The target is a carrier domain-containing protein from Frankiaceae.

Target sequence: MGFRDVYEEAVIDAFVRSLADSGAVVTPASDFFLLGGTSVLGAQLVASLRQALPVKVTIRDLFRARSAGALADVLRARAVQP

Starting minibinder sequence: MIEKAVEFLVRIGIKLKNGEELTEEEEEFVKNFDPEELLFIAIGAYKETENPKYKEKLAEFIIMLLRKIRAQQ

Here is the predicted structure of the unmutated complex.
Amino acid sequence: MGFRDVYEEAVIDAFVRSLADSGAVVTPASDFFLLGGTSVLGAQLVASLRQALPVKVTIRDLFRARSAGALADVLRARAVQP
Amino acid sequence: MIEKAVEFLVRIGIKLKNGEELTEEEEEFVKNFDPEELLFIAIGAYKETENPKYKEKLAEFIIMLLRKIRAQQ
Repeated sequence: MGFRDVYEEAVIDAFVRSLADSGAVVTPASDFFLLGGTSVLGAQLVASLRQALPVKVTIRDLFRARSAGALADVLRARAVQP
Repeated sequence: MIEKAVEFLVRIGIKLKNGEELTEEEEEFVKNFDPEELLFIAIGAYKETENPKYKEKLAEFIIMLLRKIRAQQ
């Protein structure tokens, strides 16, 4: 856990901002929806990641991954396989 | 909290159906998503809300999006 790459950092940052009103503590294992995330909040999160990262990001990616770590893994893998 | 987010999407759906102008914030949101993505988001909001008025409006928005997606095929 002492090492993060740009994908994990960006995704955790986006979770924190999206869930700021909930007061939730976000870790790579945190489930976006269990912490109070919604479809609209998730859409806004995806839009922000699309601006921050050079890879395709979809709302389905977030719903399937649910957690910040899992989403980061998906996006990192996508950067290697265009 | 959930209903505030759903109300935002409901407002967009109503305006798009009626041909009304979106605010800057609403336009920015819509610009980030294609119709299939908006459909996925609208279905999620439909499941999330307990407000029957919002469910009704989201159902109308979902139908509109389905028609638009089919027209593009």

All structures and effects of mutations described here are computed predictions, not measurements.

Q: Would you expect the binder mutation I41V to destabilise the complex?

A: No, predicted stability stays about the same. In the binder's third helix, Ile41 rests against target Val40, Ala43 and Ile59. The smaller valine keeps these contacts and adds target Ser39. The starting design remains the baseline.

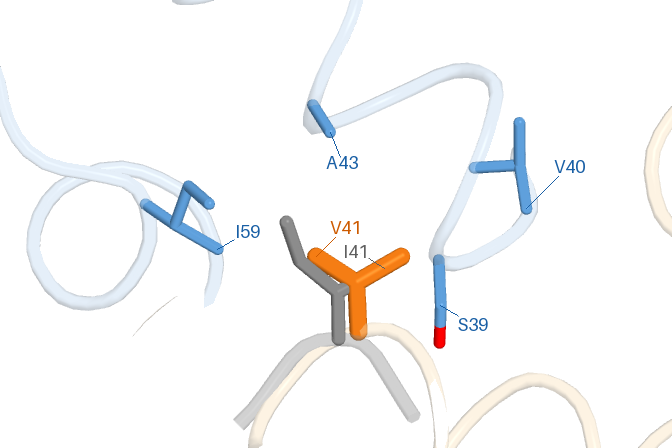
I41V beside target Ser39, Val40, Ala43 and Ile59, with the old side chain gray, the new one orange and target residues blue. Each close-up shows one of several predicted models, with close polar atoms joined by dashes; a bond that most other predictions lack is treated as absent in the text.

Q: Does G44H strengthen predicted binding?

A: Yes, binding is predicted to strengthen. Gly44, in the third helix, only grazes target Ser39, whereas histidine reaches target Phe63, plausibly a favorable meeting of rings. Binder Ile41 and Ala45 also gain backbone hydrogen bonds to Ser39. G44H joins the baseline.

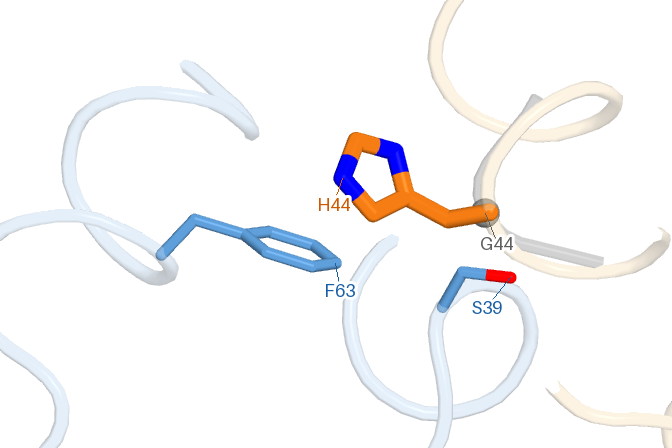
G44H with target Ser39 and Phe63.

Q: Would the A5M/N32W variant hurt the binder's modelled grip?

A: Yes, it is expected to weaken binding. In the first helix, Met5 keeps alanine's contact with target Val40 and adds Leu41. In the second, Trp32 keeps asparagine's contacts and also leans on target Arg50 and Gln51. However, binder Ile41 stops packing against target Ser39 and Val40. The added bulk may shift the fit, though neither mutation can be blamed individually.

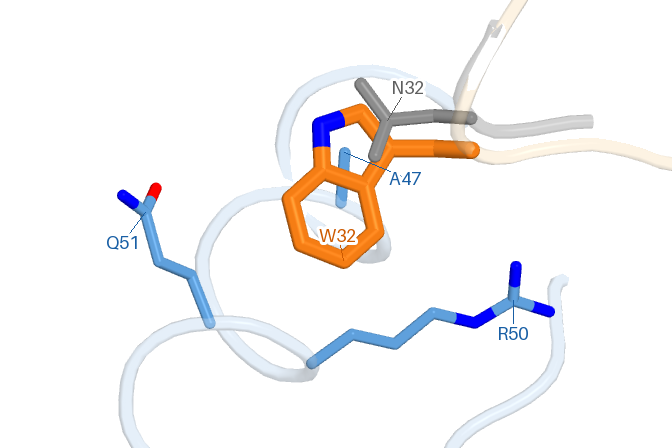
N32W with target Ala47, Arg50 and Gln51.

Q: Is F40M likely to destabilise the complex?

A: Yes, predicted stability falls sharply. Phe40, in the third helix, lies against target Ile59, Arg60 and Phe63. Methionine touches the same residues, and nearby binder residues gain contact with Ile59, while binder Ile41 loses target Val40. The patch may need a flat, rigid ring that a flexible chain cannot imitate.

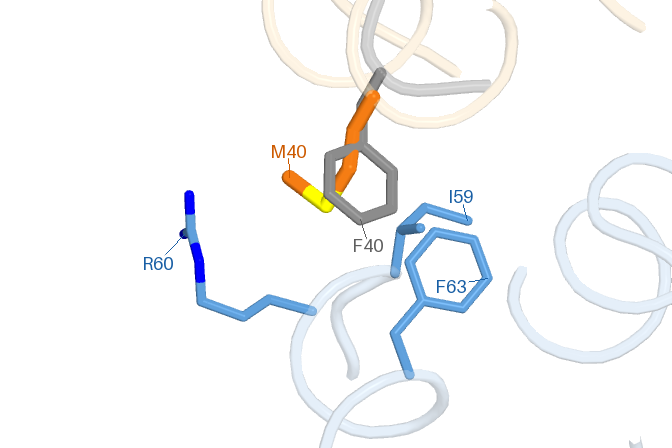
F40M with target Ile59, Arg60 and Phe63.

Q: Does F40D/E48Y make predicted binding stronger?

A: No, predicted binding is far weaker. Asp40 forms a salt bridge with target Arg60 but gives up Ile59 and Phe63. Further along the third helix, Glu48 touched target Thr38 and hydrogen-bonded to Ser39, whereas tyrosine merely brushes target Arg66. Either loss could outweigh the new charge pair.

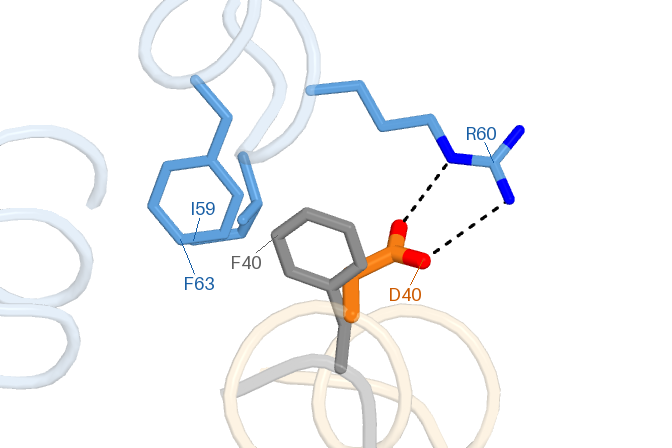
F40D with target Ile59, Arg60 and Phe63.

Q: Would E48L loosen the binder's modelled hold?

A: Yes, it is predicted to loosen greatly. Leucine still touches target Thr38, but cannot make glutamate's hydrogen bonds to the backbone and side chain of target Ser39. With no contacts changing elsewhere, those bonds are the likely reason Glu48 matters.

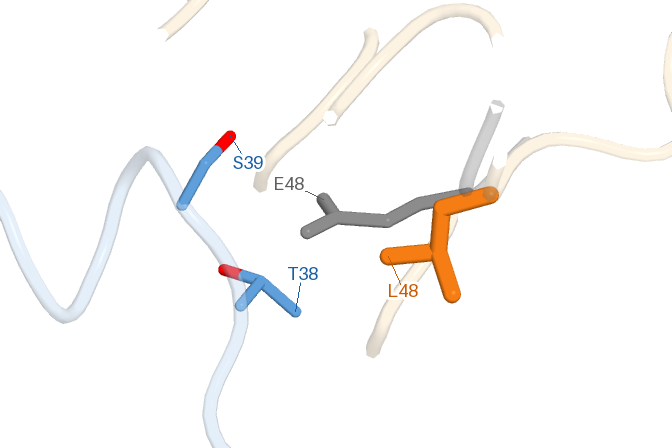
E48L with target Thr38 and Ser39.

Q: Would you expect F40P to make the complex less stable?

A: Yes, it is likely to be far less stable. The variant cannot be placed reliably on the target, so its contacts are unknown. Proline removes the ring that covered target Ile59, Arg60 and Phe63 and, lacking a backbone amide hydrogen, may also disturb the third helix.

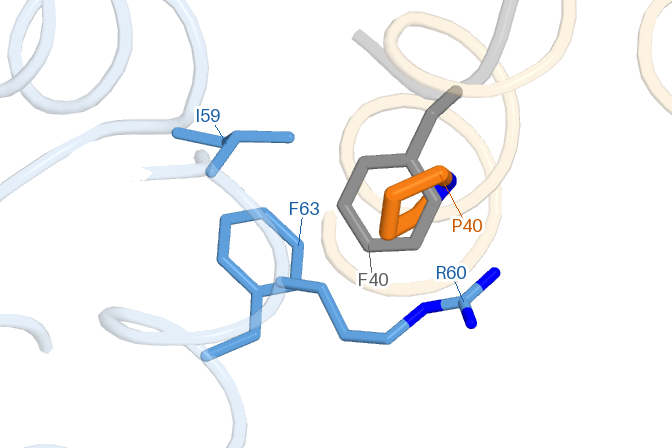
F40P with target Ile59, Arg60 and Phe63.

Q: Does L9V improve predicted binding?

A: No, computed binding gets much weaker. Both leucine and valine touch target Val40 from the first helix, although binder Ile41 loses its own contact with that residue. This hardly explains so large a drop. Valine is shorter and less suited to helices, so it may support the binder's fold poorly.

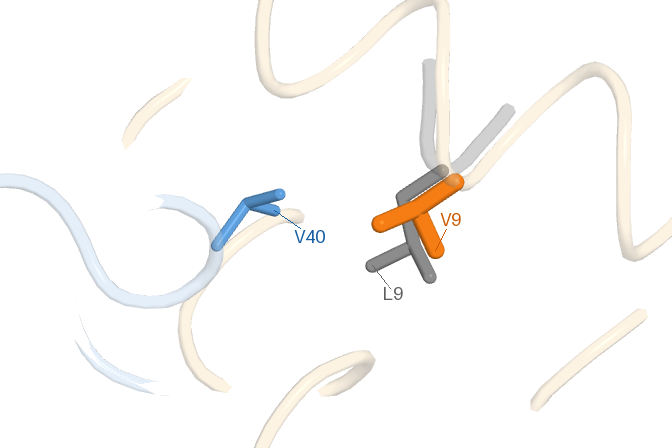
L9V with target Val40.

Q: Would the N32L variant hurt the predicted grip?

A: Yes, binding is expected to weaken. Like asparagine, leucine sits against target Ala47 and makes a backbone hydrogen bond to Arg50, so the contacts offer no explanation. The baseline still carries only G44H.

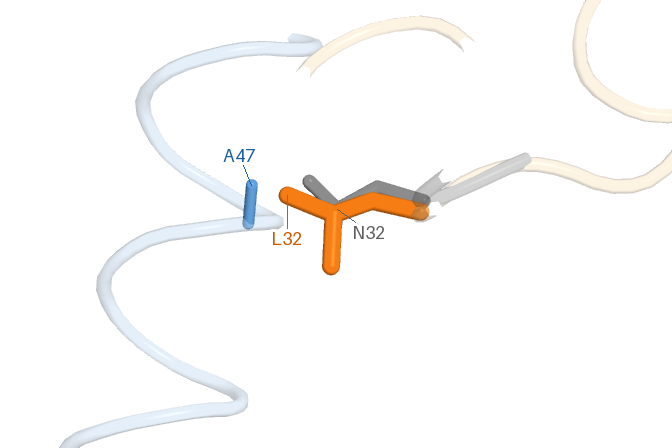
N32L with target Ala47.

Q: Should we expect E37V to destabilise the complex?

A: Yes, the predicted loss of stability is large. Glu37, in the third helix, forms a salt bridge with target Arg50, which uncharged valine cannot replace. No dependable bound arrangement emerges, suggesting that this charge pair helps position the binder.

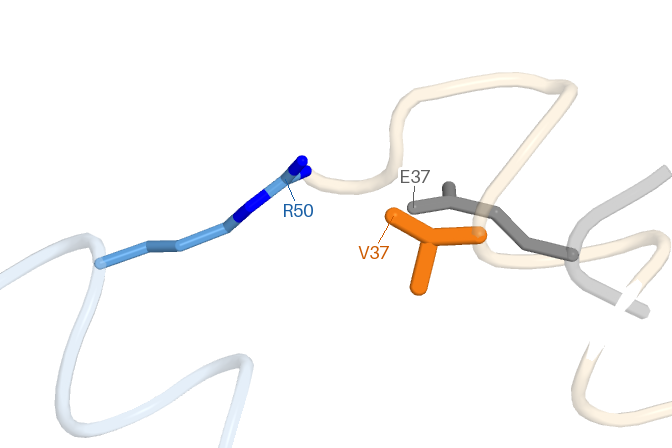
E37V with target Arg50.

Q: Does F40R tighten modelled binding?

A: No, modelled binding is far weaker, and the binder's placement becomes uncertain. Arginine would bring a positive charge close to target Arg60 and to the hydrophobic Ile59 and Phe63, probably a poor exchange for the phenylalanine ring.

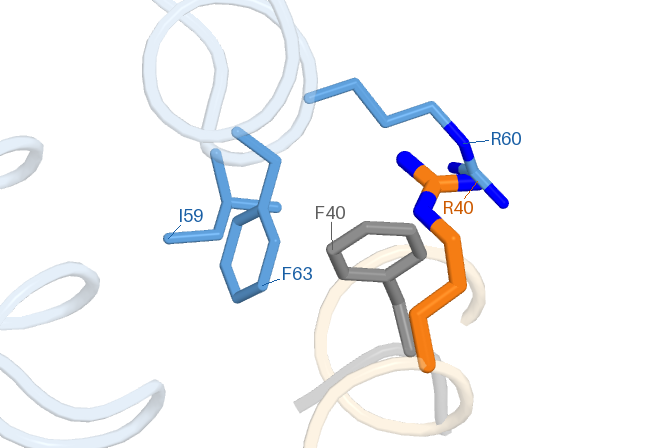
F40R, laid onto the baseline's pose, with target Ile59, Arg60 and Phe63.

Q: Would A5D/F8N weaken the binder's predicted hold?

A: No, binding is expected to hold steady. In the first helix, Asp5 keeps target Val40 and adds Leu41. Phe8 only skimmed target Val40 and Gln44, and Asn8 has no consistent contact. Binder Ile41 also loses Val40. The mutations may each be neutral or may cancel out, and the baseline is unchanged.

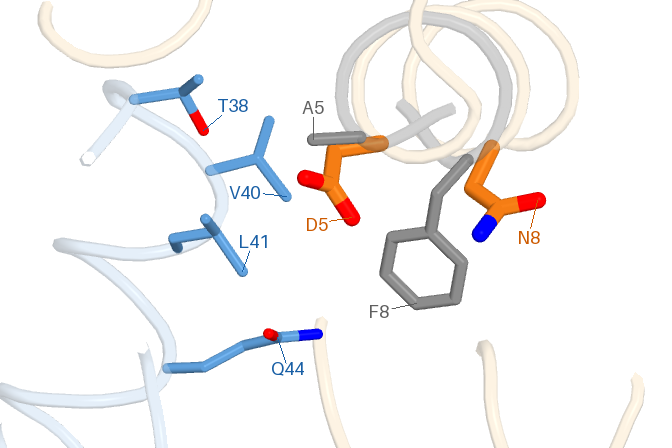
A5D/F8N with target Thr38, Val40, Leu41 and Gln44.

Q: Would you expect F8I/L9T to destabilise the complex?

A: Yes, it is likely destabilised severely. Binder position 8 remains marginal, but Thr9 scarcely reaches target Val40, against which leucine was seated. Binder Ala5 loses Val40 too, and Ile41 stops packing against target Ser39. The L9V result points toward the loss of leucine, though this pair cannot establish that.

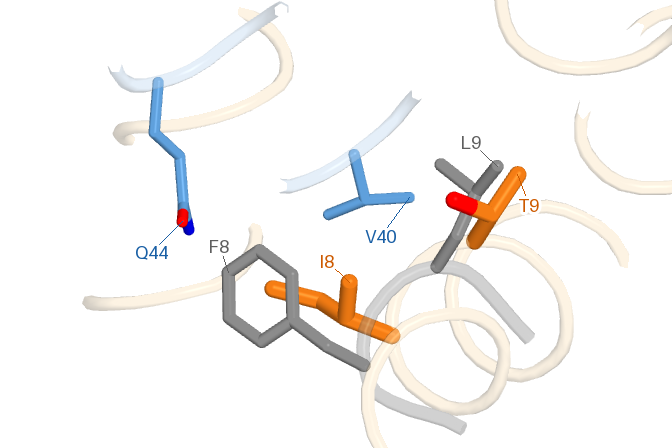
F8I/L9T with target Val40 and Gln44.

Q: Does I41V/A45S strengthen predicted binding?

A: Yes, computed binding is stronger. Val41 keeps target Ser39 and Val40 while letting go of Ala43. One helical turn along, Ser45 retains alanine's backbone hydrogen bond to target Ser39 and adds another through its hydroxyl. I41V alone changed little, which hints that serine is responsible, but that comparison preceded G44H. Both mutations enter the baseline.

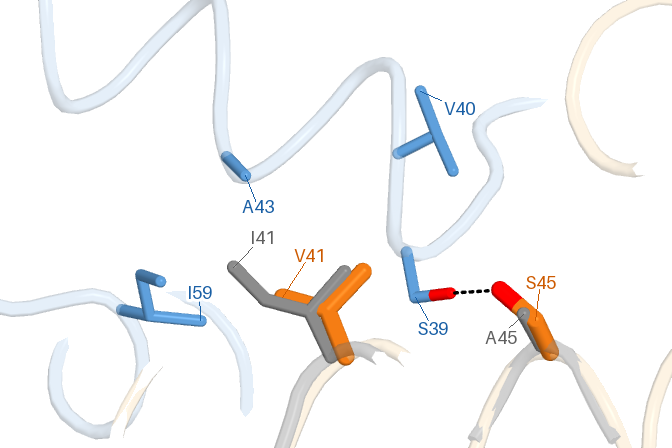
I41V/A45S with target Ser39, Val40, Ala43 and Ile59.

Q: Would the S45I variant hurt the modelled grip?

A: Yes, predicted binding weakens greatly, and no trustworthy bound structure is found. Isoleucine lacks the hydroxyl that bonded to target Ser39, and its branched bulk probably crowds a spot where the third helix runs close to the target. Ser45 stays.

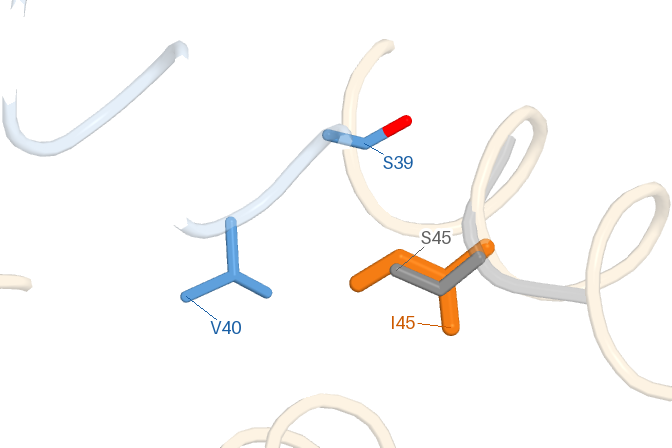
S45I with target Ser39 and Val40.

Q: Is A5D on its own likely to destabilise the complex?

A: No, the complex is predicted to be stabilised. In this baseline, Ala5 touches target Thr38 and Val40. Aspartate keeps both, reaches Leu41 and hydrogen-bonds to Thr38. Binder Glu37 gains target Ile59, while binder Met1 loses target Gly36 and Leu41. The new hydrogen bond, absent from A5D/F8N on the earlier baseline, may explain the gain. A5D is kept.

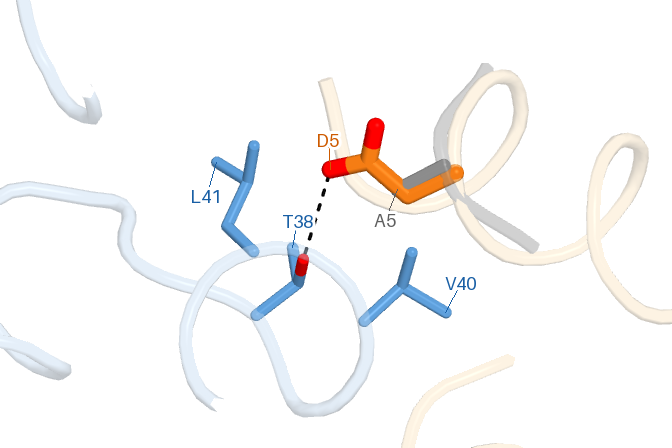
A5D with target Thr38, Val40 and Leu41.

The best design overall carries A5D/I41V/G44H/A45S. Its interface is confidently modelled, and it is predicted to bind far better than the starting design.

Final sequence: MIEKDVEFLVRIGIKLKNGEELTEEEEEFVKNFDPEELLFVAIHSYKETENPKYKEKLAEFIIMLLRKIRAQQ

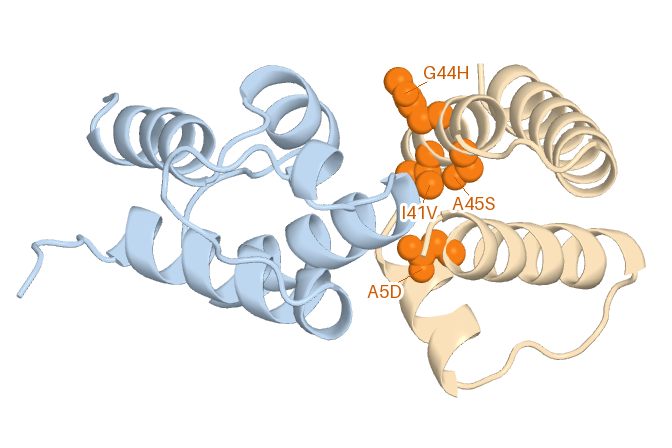
The final complex, with the target pale blue, the binder pale orange and the side chains changed by A5D/I41V/G44H/A45S as orange spheres.

The predictions favor a binder that surrounds target Thr38 and Ser39 with hydrogen-bonding partners: Glu48, Asp5 and probably the small Ser45. They also favor rings against the patch around target Phe63, with binder Phe40 spanning it and reaching Ile59 and Arg60, and binder His44 alongside. An acidic residue at binder position 37 pairs with target Arg50, while binder Leu9 supplies hydrophobic contact with target Val40, joined by valine or isoleucine at position 41. Binder Phe29 and Phe33 cover the area around target Ala43, but their importance is untested.

In the binder, the predictions argue against flexible, charged or helix-breaking replacements for Phe40, shorter side chains at position 9, bulk at position 45, and hydrophobic substitutes for Asn32, Glu37 or Glu48.